Shaping a nanobody against a DUF4352 protein

The starting design is a nanobody that lays its CDR2 loop alongside a strand of its target, a DUF4352 domain-containing protein from Actinomycetota. The structures and binding outcomes here all come from computation, not from lab measurement.

Target: MAKVQAAILSDVAYIRDGLVYLLAGGINRVTTELPGTLNVALTVMVELEAIEFGQTHQITVKIVHADSATRVGEASGQFHSGDTSKLGPGEPMLLPLVVPLKGINLPMYGPYDIHVSVNGEPQQLLTFRALAPRR

Starting nanobody: QVQLVESGGGLVQPGGSLRLSCAASGFTLRSNQNSWVRQAPGEGFEWVSSIYRNYYWFDGDSAKGRFTTSRDDAKNTLYLQMSNLQPEDTGVYYCATPGYNDRLLELESWGQGTQVTVSS

Predicted complex (target, then binder):
């Protein structure tokens, strides 16, 4: 089954020639006035076993304000293995996915949860806090 | 010279459809992740969708199954097919792709945008 091996928030990320380029990885705090806006990139590394090649997979990213359970944003999509011809027998594939989380409204301060699911299975939980600017 | 030119915007009634195009020159879209981003009047930028080769497609909340992103590699052109448009879809739509040179990472490259107005 497709499995998320790693997930990271960064200011910027993109895929070039099958590799992820990212800047300022490891975000877990956002300083903003309210109403605020989340503008980050989520990089997800998905491992596919050989039996899963050729299948179309679903991924969902939901963003929730943890204390109020208010959903503030969602991204969803599909992916598949691509070209497997260079893999050895039984070798799994590691696929990078970059999900731009740009323009997500942050109505409240405090903890937010980012839920990553693949094929309906919860895989990763990331957390960040929205904080007021210091004087 | 890297250039992205969006077109296909216009005025439509609620429920209508538009097909936006983004023609790229000076680089190849296929090698990079490509995105559609929009900005409503008085708002910040909102990510709409992304595509990478023929491997994956991602849609944000704003698309909600109404928009389809595609790319024609022969024409080096990115497309956004929009359907069931509503007034809240009004804004300037940009295509975005990673910028790059031989020695340094660049910021994303964007076009000048194409206006979409949805009103009765």
């Amino acid at each position: 089954m497709a499995k998320v091996q790693a997930a990271i928030l960064s200011d910027v990320a993109y895929i070039r020639d099958g590799l992820v380029y990212l800047l300022a990885g490891g975000i877990n705090r956002v300083t903003t006035e309210l109403p605020g806006t989340l503008n980050v990139a989520l990089t997800v590394m998905v491992e596919l076993e050989a039996i899963e090649f050729g299948q179309t997979h679903q991924i969902t990213v939901k963003i929730v304000h943890a204390d109020s359970a208010t959903r503030v944003g969602e991204a969803s999509g599909q992916f598949h293995s691509g070209d497997t011809s260079k893999l050895g027998p039984g070798e799994p594939m590691l696929l990078p996915l970059v999900v731009p989380l740009k323009g997500i409204n942050l109505p409240m301060y405090g903890p937010y949860d980012i839920h990553v699911s693949v094929n309906g299975e919860p895989q990763q939980l990331l957390t960040f806090r929205a904080l007021a600017p210091r004087r | 010279q890297v250039q992205l030119v969006e077109s296909g915007g216009g005025l439509v009634q609620p429920g209508g459809s538009l097909r936006l195009s983004c023609a790229a020159s000076g680089f190849t879209l296929r090698s990079n992740q490509n995105s559609w981003v929009r900005q409503a009047p008085g708002e910040g930028f909102e990510w709409v969708s992304s595509i990478y080769r023929n491997y994956y497609w991602f849609d944000g909340d704003s698309a909600k199954g109404r928009f389809t992103t595609s790319r024609d590699d022969a024409k080096n052109t990115l497309y956004l097919q929009m359907s069931n448009l509503q007034p809240e879809d009004t804004g300037v739509y940009y295509c975005a792709t990673p910028g790059y040179n031989d020695r340094l990472l660049e910021l994303e490259s964007w076009g000048q945008g194409t206006q979409v107005t949805v009103s009765s």

Numbering is sequential along each chain, not by an antibody scheme. Backbone hydrogen bonds join CDR2 to the target's Ser76, Gln78 and His80, while the nanobody's Tyr56 and Phe58 cover a hydrophobic patch around the target's Leu97. CDR3 rests on the target's Tyr14, Arg16 and Tyr21. Each design mutates the best nanobody so far, called the reference.

Is the interaction likely to be reinforced by aspartate 59 to tryptophan in CDR2, with tyrosine 100 to phenylalanine in CDR3?

Result: No, likely undermined. Asp59 makes a backbone hydrogen bond with the target's Ser76, and Tyr100 rests against the target's Arg16. The mutant has no reliable pose, so neither mutation can be singled out.

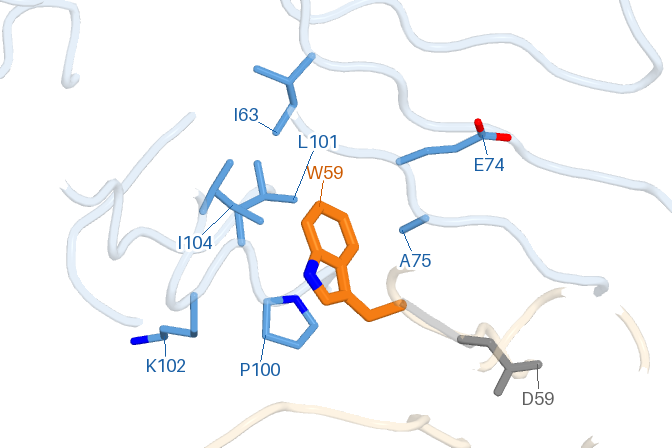
Aspartate 59 to tryptophan near the target's Ala75 and Pro100, with the old side chain gray, the new one orange and target residues blue. Throughout, dashed lines are the polar contacts of just the one model drawn; the discussion ignores those that don't recur across predictions.

What does tyrosine 56 to phenylalanine in CDR2 do to target engagement?

Result: Probably stronger engagement, and this becomes the reference. Both rings contact the target's Ile15, Phe79 and Leu97. Those neighbors are nonpolar, so dropping the hydroxyl may spare the cost of burying a polar group.

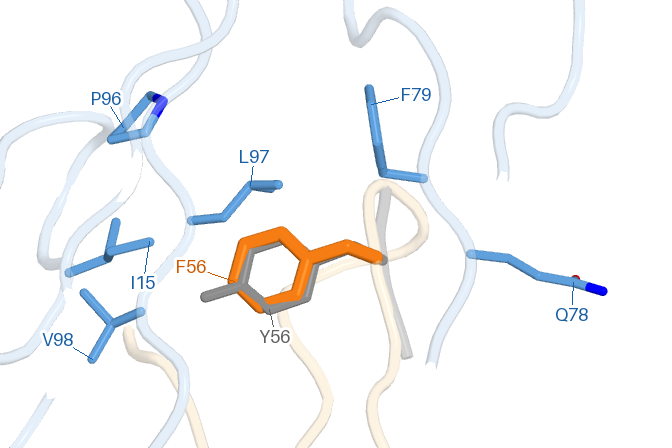
Tyrosine 56 to phenylalanine by the target's Ile15, Phe79 and Leu97.

How should tyrosine 55 to glycine in CDR2, with glutamate 106 to glycine in CDR3, compare with the reference?

Result: Likely much impaired. Tyr55 hydrogen-bonds through its backbone to the target's His80 and lies against Gly82; glycine keeps neither contact. Position 106 only grazes the target either way. Phe56 also loses the target's Ile15, so a loosened CDR2 is a plausible cause.

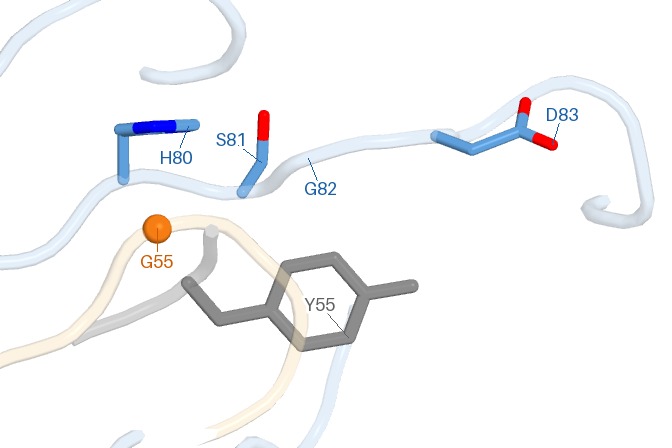
Tyrosine 55 to glycine by the target's His80 and Gly82.

Do glutamine 33 to arginine and serine 35 to methionine, both in CDR1, make a better, worse or equivalent binder?

Result: A much worse binder is predicted, with no dependable pose. In the reference, Gln33 hydrogen-bonds to the backbone of the target's Ile15 and Val98, and Ser35 brushes its Pro100. Two longer side chains may not fit here.

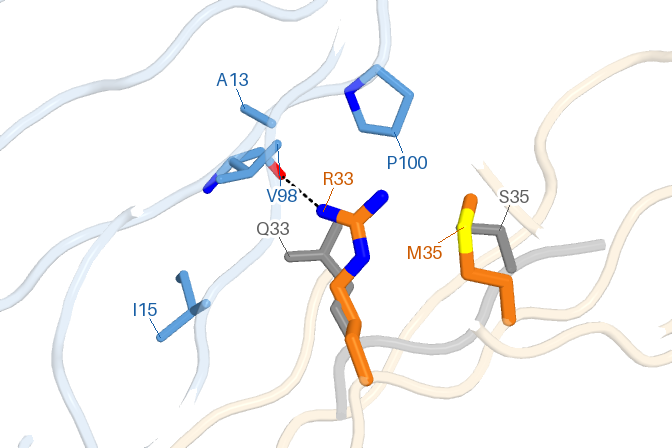
Glutamine 33 to arginine and serine 35 to methionine near the target's Ile15, Val98 and Pro100.

Is serine 50 to threonine in CDR2 likely to strengthen the interaction?

Result: No, likely weakened. Serine skims the target's Pro100, and threonine skims Val98 too. Meanwhile the nanobody's Gln33 trades its hydrogen bond to that valine for simple packing, suggesting that one extra methyl group disturbs a useful polar contact.

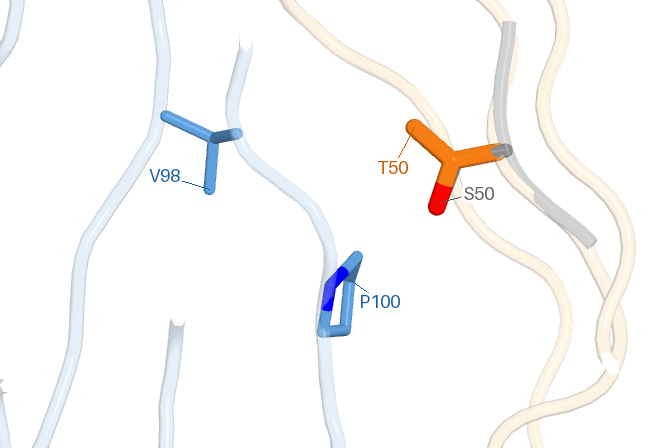
Serine 50 to threonine by the target's Val98 and Pro100.

What happens to engagement with tryptophan 57 to asparagine and phenylalanine 58 to arginine in CDR2?

Result: Probably far weaker engagement, and no convincing pose emerges. Trp57 normally lies against the target's Gln78 and His80, and Phe58 against its Ile59, Gly77, Leu97 and Val99. The pair removes two rings and aims a charge at a greasy surface, either of which could hurt.

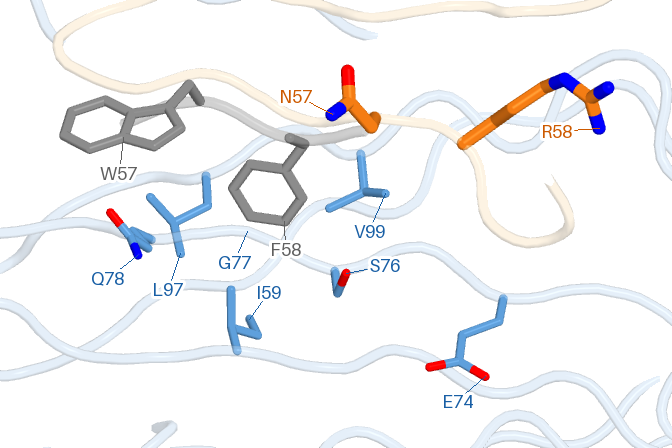
Tryptophan 57 to asparagine and phenylalanine 58 to arginine, overlaid on the earlier pose by the target's Gln78, Leu97 and Val99.

Where do serine 31 to threonine in CDR1 and tyrosine 55 to phenylalanine in CDR2 leave binding?

Result: Likely impaired relative to the reference. Position 31 keeps its backbone bond to the target's Asp17, and position 55 keeps the target's His80 and Gly82. The contacts leave this drop unexplained.

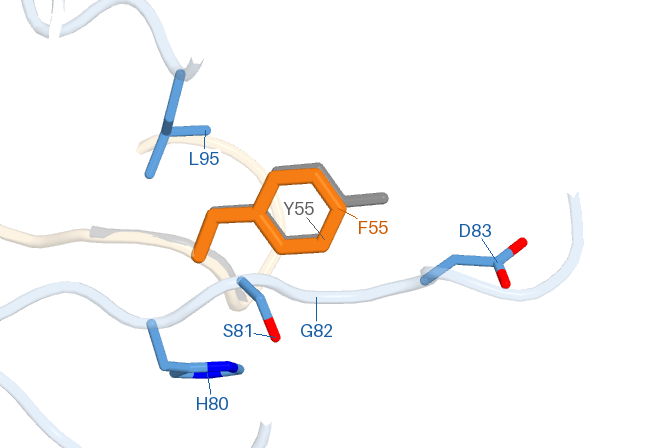
Tyrosine 55 to phenylalanine by the target's His80 and Gly82.

Is the binder better, worse or equivalent with aspartate 59 to tryptophan alone?

Result: A better binder is predicted, and it becomes the reference. Tryptophan keeps the backbone bond to the target's Ser76 and adds packing along Ser76, Gly77 and Gln78. Glycine's lack of a side chain probably leaves room for the broad ring. This casts suspicion on Phe100 in the first design, though that design also still had Tyr56.

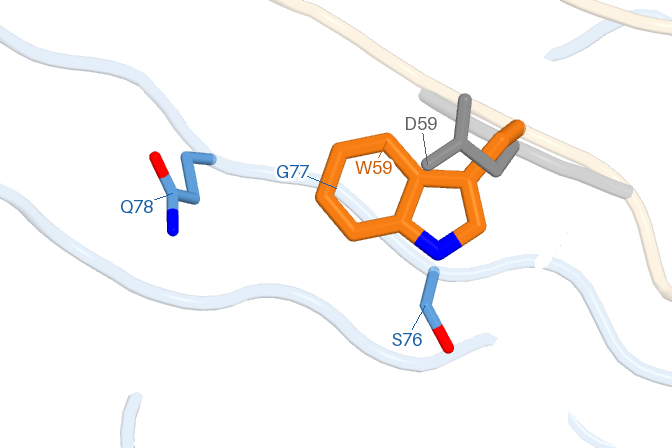
Aspartate 59 to tryptophan by the target's Ser76, Gly77 and Gln78.

Are proline 98 to aspartate and tyrosine 100 to glycine in CDR3 likely to reinforce the interaction?

Result: No, likely left about as is, so the reference stays. Asp98 retains proline's contact with the target's Tyr14 and adds a salt bridge and backbone hydrogen bond to Arg16. Position 100 hardly reaches that arginine before or after. Lost backbone bonds from the nanobody's Ser31 and Gln33 may offset the gain.

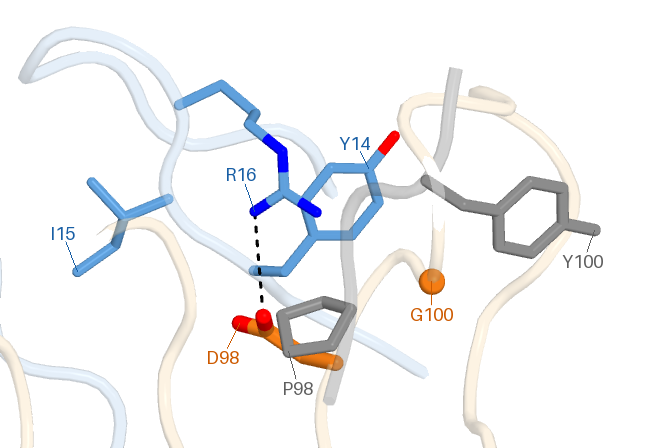
Proline 98 to aspartate and tyrosine 100 to glycine near the target's Tyr14 and Arg16.

How does engagement respond to phenylalanine 56 to aspartate and phenylalanine 58 to valine in CDR2?

Result: Probably much weaker engagement, with no trustworthy pose. Both rings cover the hydrophobic patch around the target's Leu97. Aspartate is costly to bury and valine covers less surface, so both may contribute.

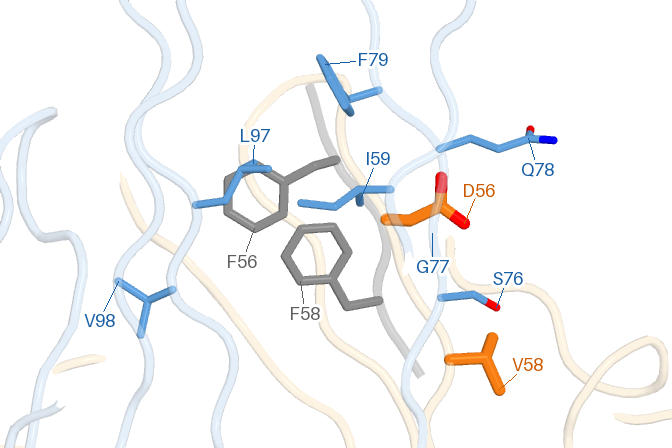
Phenylalanine 56 to aspartate and phenylalanine 58 to valine near the target's Ile59, Phe79 and Leu97.

How should serine 35 to asparagine in CDR1, with proline 98 to leucine in CDR3, fare against the reference?

Result: Likely much impaired. Asn35, like serine, only brushes the target's Pro100, while Leu98 loosens the contact with its Tyr14. The backbone bonds from the nanobody's Ser31 and Gln33 disappear again, perhaps this time with too little in return.

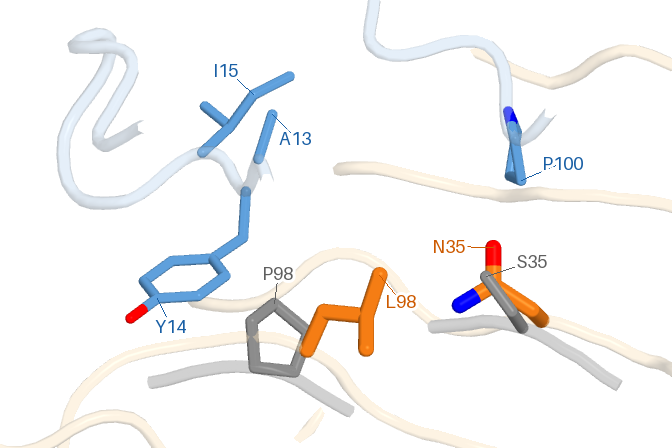
Serine 35 to asparagine and proline 98 to leucine near the target's Tyr14 and Pro100.

Do glutamine 33 to leucine in CDR1 and leucine 107 to tryptophan in CDR3 give a better, worse or equivalent binder?

Result: A far worse binder is expected. Leu33 keeps the backbone bond to the target's Ile15 and leans on Val98, but lacks the amide to hydrogen-bond with it. Trp107 gives up leucine's contact with the target's Leu23. Either loss could matter.

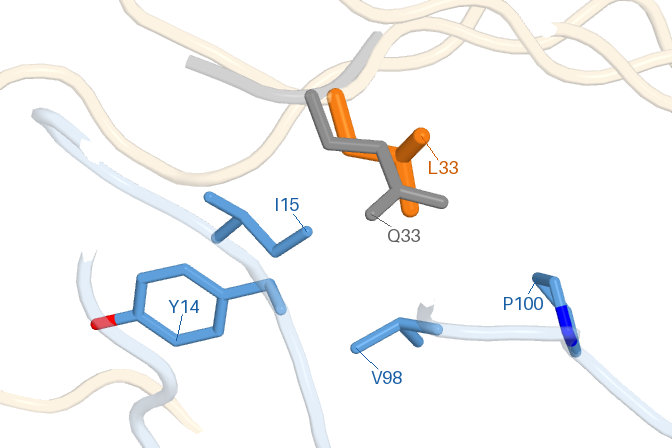
Glutamine 33 to leucine by the target's Ile15 and Val98.

Is the interaction likely to gain from proline 98 to tyrosine and leucine 107 to methionine in CDR3?

Result: No, likely undermined. Tyr98 still meets the target's Tyr14, but Met107 drifts off its Leu23. The backbone bonds from the nanobody's Ser31 and Gln33 go too, as with every replacement of Pro98, hinting that proline helps position the neighboring loop.

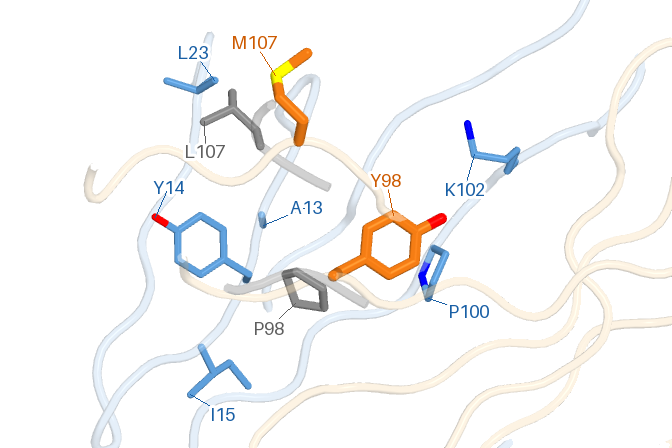
Proline 98 to tyrosine and leucine 107 to methionine near the target's Tyr14 and Leu23.

What does leucine 104 to proline in CDR3 mean for engagement?

Result: Probably little change, and the mutation is not kept. Leucine has no lasting contact with the target, while proline's backbone hydrogen-bonds to the target's Tyr14. That peripheral bond apparently adds little.

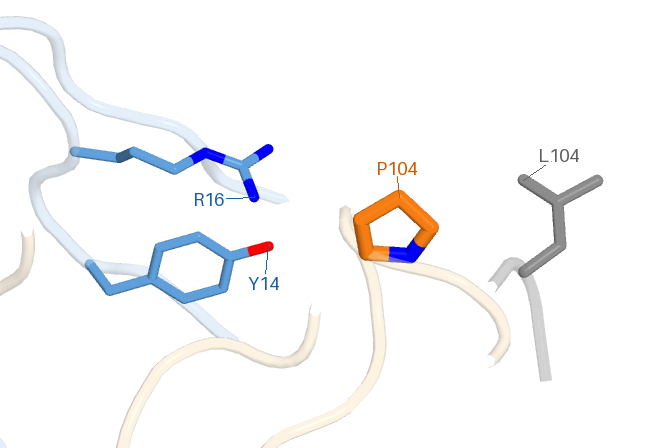
Leucine 104 to proline by the target's Tyr14 and Arg16, with the old binder overlaid on the new pose.

How should phenylalanine 58 to leucine in CDR2, with proline 98 to aspartate in CDR3, compare with the reference?

Result: Likely improved, and both are kept. Asp98 again pairs with the target's Arg16, at the apparent cost of the same CDR1 backbone bonds. Leu58 leaves the hydrophobic patch and makes a backbone bond to the target's Ser76, as the pose shifts and CDR2 slides by one residue. Tyr55 now contacts the target's Ile15, Phe79 and Leu97, Trp57 fills Phe58's old place, and Trp59 moves to the target's Ala75 and Pro100. Neither mutation is tested alone, so the credit belongs to the pair.

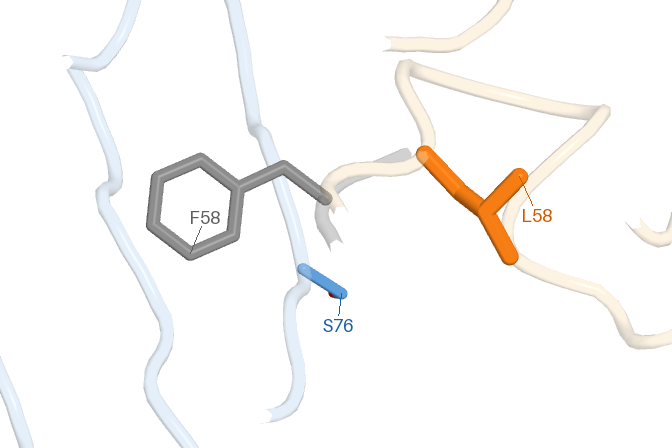
Phenylalanine 58 to leucine by the target's Ser76, with the old binder overlaid on the new pose.

This design, carrying Phe56, Leu58, Trp59 and Asp98, is the best overall. It has a confidently modelled interface and is predicted to bind far better than the start.

Final nanobody: QVQLVESGGGLVQPGGSLRLSCAASGFTLRSNQNSWVRQAPGEGFEWVSSIYRNYFWLWGDSAKGRFTTSRDDAKNTLYLQMSNLQPEDTGVYYCATDGYNDRLLELESWGQGTQVTVSS

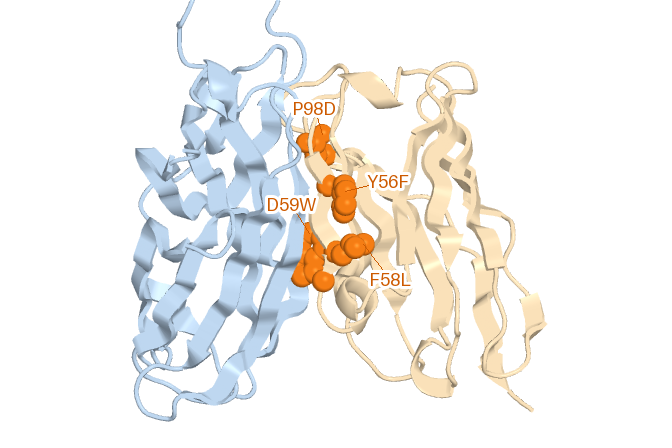
The final complex, with the target pale blue, the nanobody pale orange and side chains that differ from the start as orange spheres.

The predictions favor a CDR2 that pairs its backbone with the target's strand from Ser76 to His80 and lays aromatic rings on the patch formed by the target's Ile15, Ile59, Phe79, Leu97 and Val99. Nanobody positions 56 and 58 supply those rings in the starting pose, and 55 and 57 in the final one. The predictions also favor tryptophan at 59, glutamine at 33 to reach the target's Val98 backbone, and a small serine at 50. Aspartate at 98 suits the target's Arg16, though it comes out ahead only alongside Leu58. What they disfavor, mostly on the evidence of paired mutations, is stripping rings from the 55 to 57 stretch, aiming charges at the hydrophobic patch, and adding bulk at 35 or 98.